Side-chain swaps in an antibody Fv against FliS

A glutamate stands out in a loop of the bacterial flagellar protein FliS, with both its side chain and its backbone hydrogen-bonded to the starting antibody Fv. Beside it lies a phenylalanine, and helices flank the loop. All structures and binding outcomes here are computed predictions, and none comes from an assay.

Target sequence: MQNYTTLNNRRPNMNPYLVKDILEATQQQLVIKLYDLAIVSCKKHELRKTNNAIQALIDALNFEEENASQIATGLFKLYKYCQDQMRNSNYPIVVRILSELRESWVSVFNNN

Starting Fv: VH: QVQLQQPGAELVKPGASVKLSCKASGYTFTSYSIHWVKQRPGRGLEWIGRIYAGSGSTAYNEKFKSKATLQVDKPSSTAYMQLSSLTSEDSAVYYCARRPSPSNPALAYWGQGTTLTVSS VL: QAVVTQESALTTSPGETVTLTCRSSTGAVTDDNFPNWVQEKPDHLFTGLIGGTSKRLPGVPARFSGSLIGDKAALTITGGQTEDEAIYFCALVYNGVRVFGGGTKLTVL

Backbone model:
Amino acid sequence: MQNYTTLNNRRPNMNPYLVKDILEATQQQLVIKLYDLAIVSCKKHELRKTNNAIQALIDALNFEEENASQIATGLFKLYKYCQDQMRNSNYPIVVRILSELRESWVSVFNNN
Amino acid sequence: QVQLQQPGAELVKPGASVKLSCKASGYTFTSYSIHWVKQRPGRGLEWIGRIYAGSGSTAYNEKFKSKATLQVDKPSSTAYMQLSSLTSEDSAVYYCARRPSPSNPALAYWGQGTTLTVSS
Amino acid sequence: QAVVTQESALTTSPGETVTLTCRSSTGAVTDDNFPNWVQEKPDHLFTGLIGGTSKRLPGVPARFSGSLIGDKAALTITGGQTEDEAIYFCALVYNGVRVFGGGTKLTVL
């Protein structure tokens, strides 16, 4: 059984030099929009909308490049944890995790 | 129409090396890894490793690190696996395979396999 | 080293539902093991069926479904057909290393 504290030690280190291997530029805008959709729907307690938005984030992961695969694995674990927390009605932790990840992506995109 | 084309057979002597090929077509070669899998009768399937065609980055099953070397040739869209110091234990069918998408861990598309026979 | 275990053989009949299982020696199978299923038909014809636990790959008939059941990954064939006679392998990923099960030979009589 994992909780956020255990998963927080597995938070991926988002490196600007690896962003190009993970996402194309047009996908960067899509990723931010998916986070915003998931966060807004989570605040409204909308399980299906939130988990569908998170699933789209999962489906956008790229595991092909070794260094990106490590980051993608960390994101996958956090996304799956969020989907599980939604099923347990633990909305504040999901909002916090997704907001922190969103901020990390925005920081990476601004430093490219 | 993803296709992975492999030669049907290779016959080699113990102690030699062999370089098995996997020619890809029907997709953007540099966007995917090519995985290599060994099949022996009664022994099932063993994952050997993979090479990302975009960068040449590799990952290996520890069992095969000293046996196999993975390479790609981007202009020909061809992946290679070199097997060294061959013994009878290396006689097997060797497959190359590719994921359906970068985010899906399955091996969806498979070559027909190359039957490697190591015999004196 | 992790060992992935499957039933060695199962028999079913056309129209019946059969479930194949995939067990890990390291503990319960989770989504983090990226359970996936491939089908081998005669003449070394391998086709991917299921990836990421339950995601059916393009072109795979709807009668194939993947899931987690208890501590195992499962492949369920609902309303099996004679052409489903094949060997089915599951694979689990451990720290980037893919480990195949021994395969289940499914006979459809």

Numbering runs sequentially along each chain. The glutamate is target E64, met by heavy-chain S33, R50 and Y52. Heavy-chain P102 and S103 lie along the target stretch from D59 to E64, while the light chain reaches target D59, F63, F76, K77 and K80. Each step is compared with the parent sequence, the best design up to that point.

Step 1 is heavy-chain P105M, in CDR-H3. In silico, affinity improves over the parent sequence. The proline has no lasting contact with FliS, whereas methionine rests against target F63, probably because its longer nonpolar side chain can reach the ring. Heavy-chain R50 also gains a salt bridge to target E66. The swap is kept.

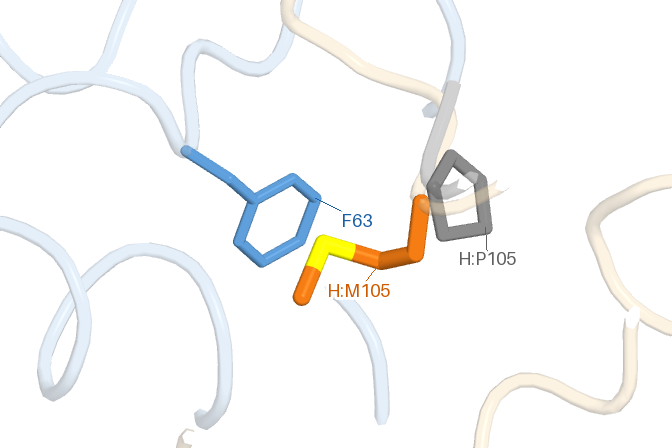
Heavy-chain P105M with target F63, showing the old side chain in gray, the new in orange and the target in blue. In every panel, a dashed line is a polar contact in that particular model; the text goes by what most predictions agree on, which may be fewer bonds.

Step 2 pairs heavy-chain R99A in CDR-H3 with light-chain R98Y in CDR-L3. The predicted strength of binding persists. Alanine gives up the arginine's salt bridge to target E64 and its contact with F63, and neither light-chain residue steadily engages FliS. Heavy-chain S55 loses its hydrogen bond to target E65, and heavy-chain P102 its packing against E64. The salt bridge seems dispensable, but the parent sequence stays.

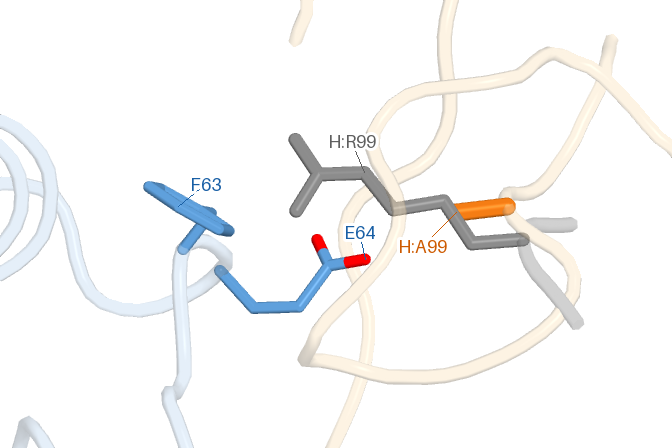
Heavy-chain R99A with target F63 and E64.

Step 3 combines heavy-chain P102Y in CDR-H3 with light-chain D32L in CDR-L1. Here, modelled binding gets far worse. In the parent sequence, the proline sits against target E24, N62 and E64 and shares a backbone hydrogen bond with F63, while the aspartate meets target K77. The variant cannot be placed reliably, so its contacts offer no explanation. Both swaps are dropped.

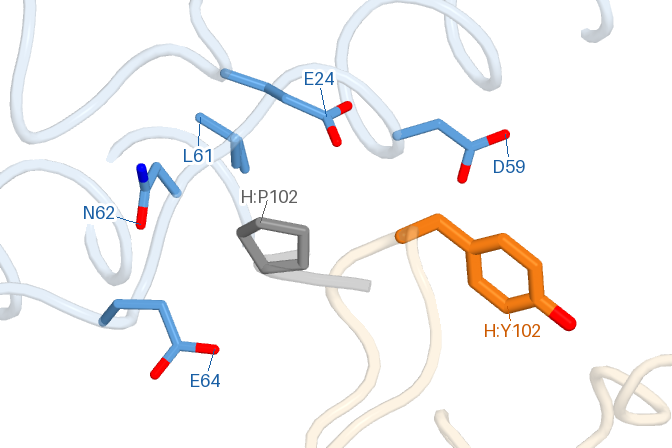
Heavy-chain P102Y, overlaid on the parent pose, with target E24, D59, L61, N62 and E64.

Step 4 makes heavy-chain T58A in CDR-H2 and light-chain D32M. Computed affinity rises above that of the parent sequence. Heavy-chain position 58 only grazes target E66 either way. The methionine keeps the contact with target K77 and adds F76, plausibly suiting both the ring and the lysine's hydrocarbon stem, though its effect is not isolated. Hydrogen bonds from heavy-chain R50 to the target E64 backbone and from heavy-chain S55 to target E65 disappear. Both swaps carry forward.

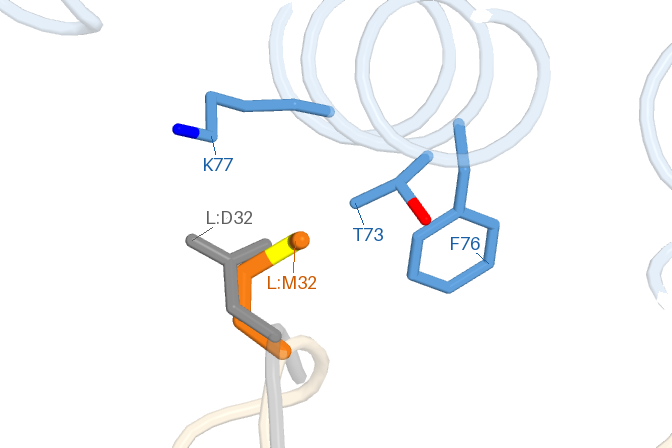
Light-chain D32M with target T73, F76 and K77.

Step 5 makes heavy-chain Y52N, in CDR-H2, and heavy-chain R99K. The expected strength of binding shrinks sharply. The tyrosine's packing against target E64 and E65 gives way to a hydrogen bond with the E64 backbone. Lysine retains the salt bridge to E64 without the arginine's packing. Since step 2 tolerates alanine at position 99, the missing ring is the likelier cause. Neither swap is kept.

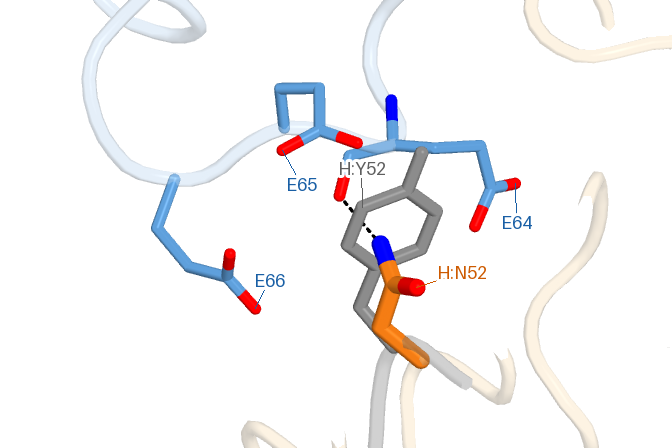
Heavy-chain Y52N with target E64, E65 and E66.

Step 6 is heavy-chain S31G, in CDR-H1. Predicted binding stays about where it was. Serine and glycine both merely brush target E64, so the hydroxyl appears to contribute little. The parent sequence stands.

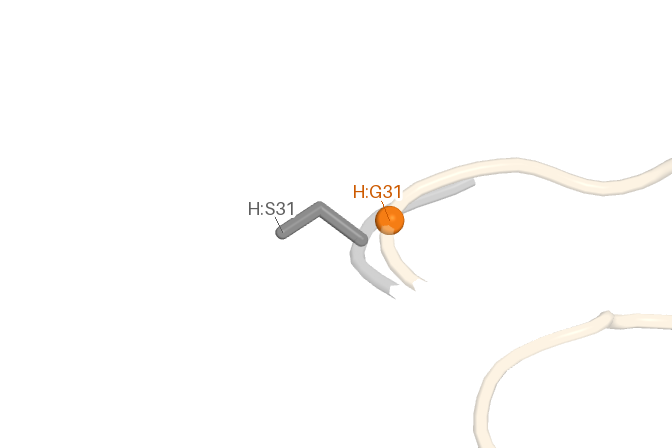
Heavy-chain S31G, with no target residue near enough to draw.

Step 7 joins heavy-chain Y52F with heavy-chain S103F in CDR-H3. In silico, affinity falls far below that of the parent sequence. Before the swaps, the tyrosine lies against target E64 and E65, and the serine nestles against target D59 and L61, hydrogen-bonding to both backbones. The variant has no dependable pose. Phenylalanine may crowd the serine's niche, but the swaps cannot be separated here, and both are discarded.

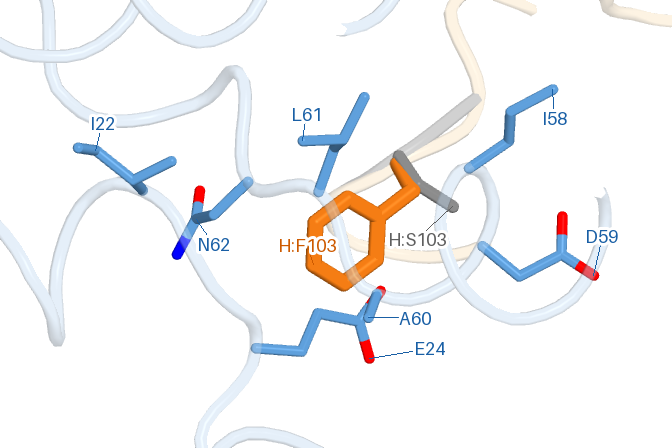
Heavy-chain S103F, overlaid on the parent pose, with target residues including D59, L61 and N62.

Step 8 is heavy-chain M105A. The computed strength of binding shrinks. Alanine loses the methionine's contact with target F63, which suggests that step 1 owes its gain to nonpolar reach more than to removal of the proline. Methionine stays.

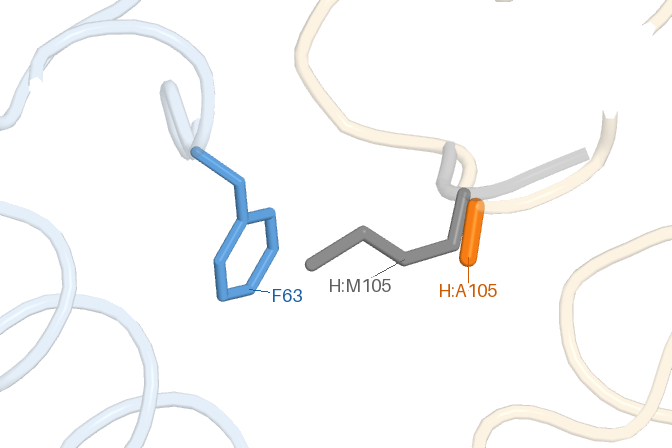
Heavy-chain M105A with target F63.

Step 9 is heavy-chain S103R. With this swap, predicted binding gets much worse. No trustworthy pose emerges to compare with the serine's hold on target D59 and L61. As with phenylalanine, a large side chain probably fits poorly where a small hydroxyl meets the target backbone. Serine stays.

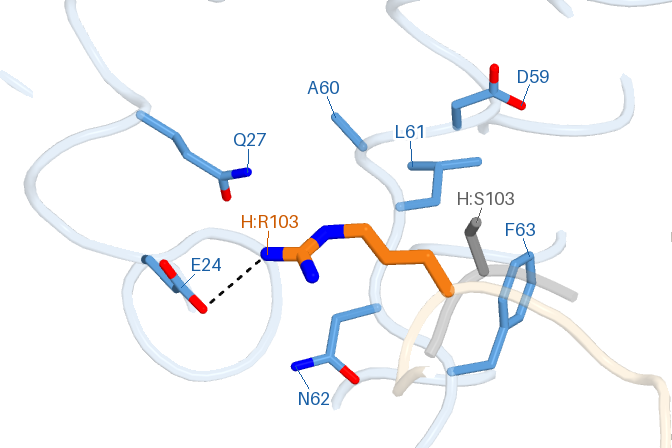
Heavy-chain S103R with target residues including E24, D59 and L61.

Step 10 makes heavy-chain S33N, in CDR-H1, and heavy-chain R99Y. Modelled affinity improves over the parent sequence. Asparagine preserves the serine's hydrogen bonds to target E64 and also bonds to its backbone. Tyrosine lies against E64 without the arginine's salt bridge, and heavy-chain Y32 now packs there too. Hydrogen bonds and rings may serve this glutamate at least as well as an opposite charge, although neither swap can be credited alone. Both carry forward.

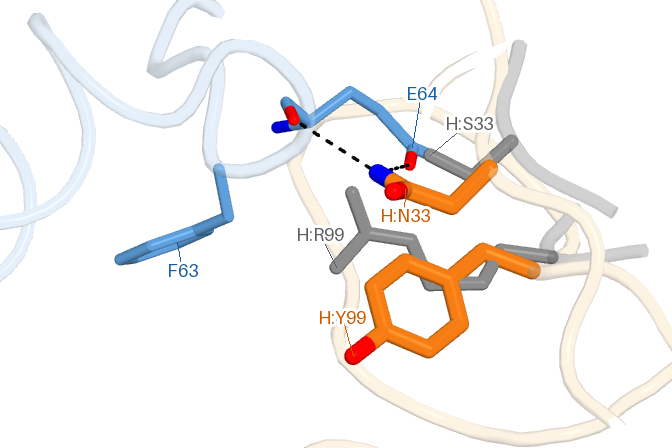
Heavy-chain S33N and R99Y with target F63 and E64.

Step 11 pairs heavy-chain P102H with light-chain F34M in CDR-L1. The predicted strength of binding drops. Histidine keeps the proline's contacts, packs against target E24 and hydrogen-bonds to E24 and N62. Methionine holds target F76 but loses the phenylalanine's contact with F63. The new polar contacts may fail to repay the lost aromatic packing, though either swap could be responsible. Neither is kept.

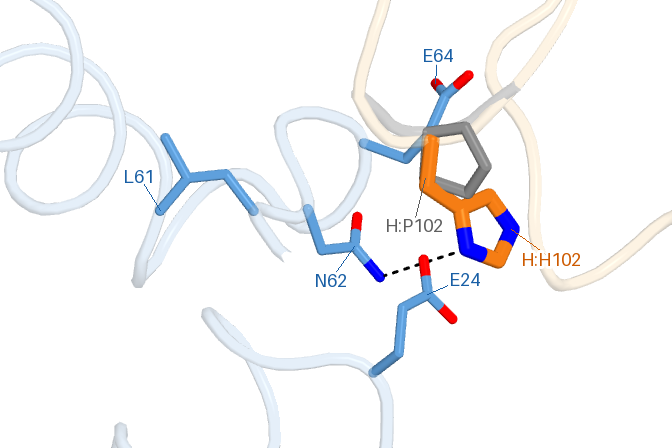
Heavy-chain P102H with target E24, L61, N62 and E64.

Step 12 combines heavy-chain Y99N and light-chain M32W. For this pair, computed binding gets far worse. In the parent sequence, the tyrosine meets target E64 and the methionine spans target F76 and K77, but the variant's placement is too uncertain to read. Position 99 accepts quite different side chains, so the rigid bulk of tryptophan is the stronger suspect. The parent sequence is unchanged.

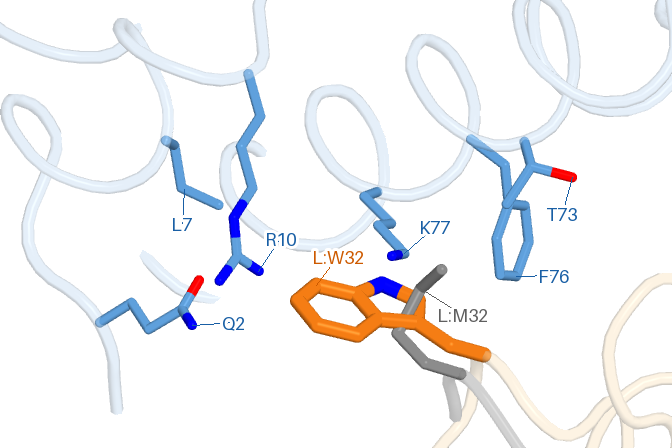
Light-chain M32W with target residues including T73, F76 and K77.

Step 13 makes heavy-chain S31K and, in CDR-H3, heavy-chain A106G. In silico, affinity is on par with the parent sequence. Lysine, like serine, only skims target E64 and forms no salt bridge, while position 106 has no stable contact before or after. Neither swap is adopted.

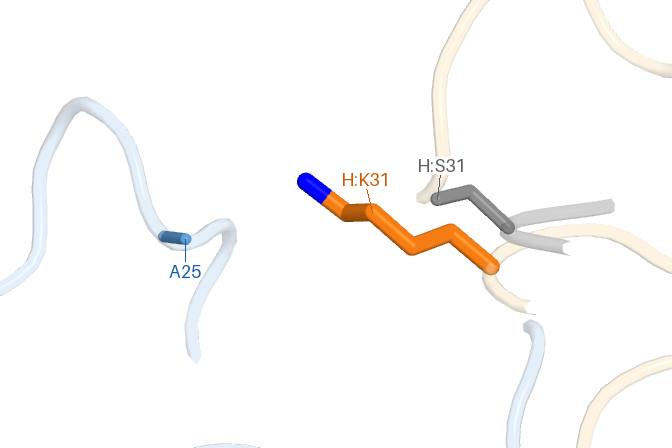
Heavy-chain S31K with target A25.

Step 14 makes heavy-chain Y99A and A106G. The expected strength of binding holds. Alanine scarcely reaches target E64, where the tyrosine packs, and position 106 remains unengaged. Heavy-chain N33 gains packing against E64, perhaps in compensation, while heavy-chain P102 loses it and light-chain K55 loses its salt bridge to target D59. This hints that asparagine matters more than tyrosine in step 10. The parent sequence stays.

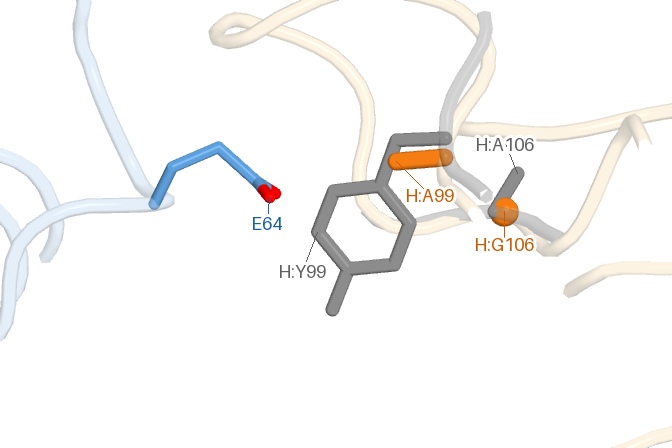
Heavy-chain Y99A and A106G with target E64.

Step 15 is heavy-chain N104F, in CDR-H3. Modelled binding gets worse. Both side chains make only glancing contact with target F63, so the contacts do not explain the decline. The swap is dropped.

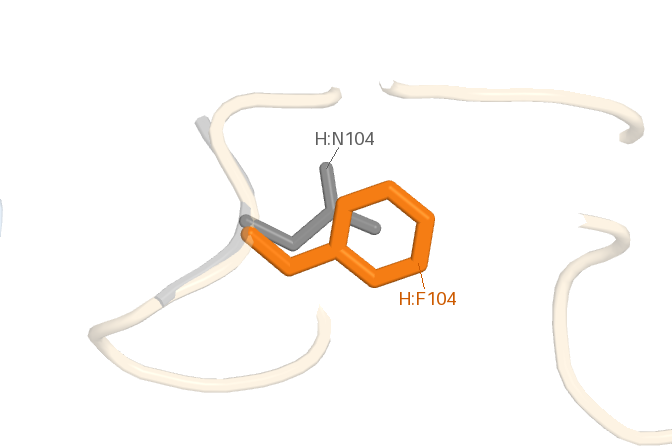
Heavy-chain N104F, with no target residue near enough to draw.

The best design overall comes from step 10 and carries heavy-chain S33N, T58A, R99Y and P105M with light-chain D32M. It is predicted to bind far better than the starting Fv, and its interface is modelled with confidence.

Final Fv: VH: QVQLQQPGAELVKPGASVKLSCKASGYTFTSYNIHWVKQRPGRGLEWIGRIYAGSGSAAYNEKFKSKATLQVDKPSSTAYMQLSSLTSEDSAVYYCARYPSPSNMALAYWGQGTTLTVSS VL: QAVVTQESALTTSPGETVTLTCRSSTGAVTDMNFPNWVQEKPDHLFTGLIGGTSKRLPGVPARFSGSLIGDKAALTITGGQTEDEAIYFCALVYNGVRVFGGGTKLTVL

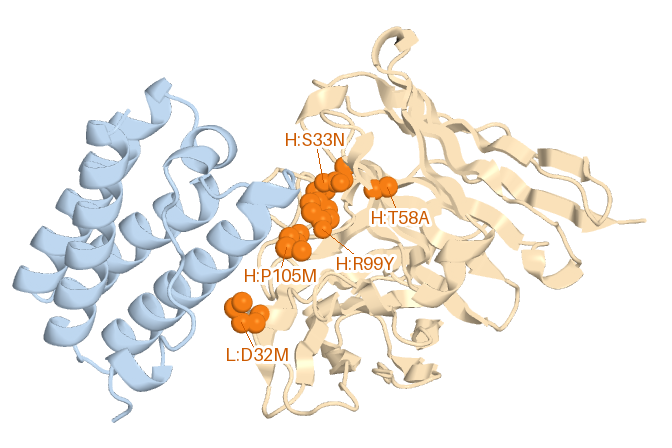
The whole final complex, with FliS in pale blue, the Fv in pale orange and side chains that differ from the start as orange spheres.

The predictions favor a binder that surrounds target E64 with hydrogen bonds and aromatic packing, here from heavy-chain N33, Y32 and Y52. A salt bridge from heavy-chain position 99 appears optional, and added positive charge at heavy-chain position 31 shows no benefit. They also favor nonpolar cover for target F63 and F76, supplied by heavy-chain M105 and light-chain M32 and F34. Along the target backbone from D59 to F63, compact heavy-chain P102 and S103 are preferred. Light-chain D31 and K55 pair with target K80 and D59, though neither is swapped directly.

The clearest things to avoid are a bulky residue at heavy-chain 103, a short one at heavy-chain 105 and phenylalanine at heavy-chain 104. With less certainty, because the evidence comes from paired swaps, the predictions also disfavor removing the ring of heavy-chain Y52 or light-chain F34, enlarging heavy-chain P102, and placing tryptophan at light-chain 32.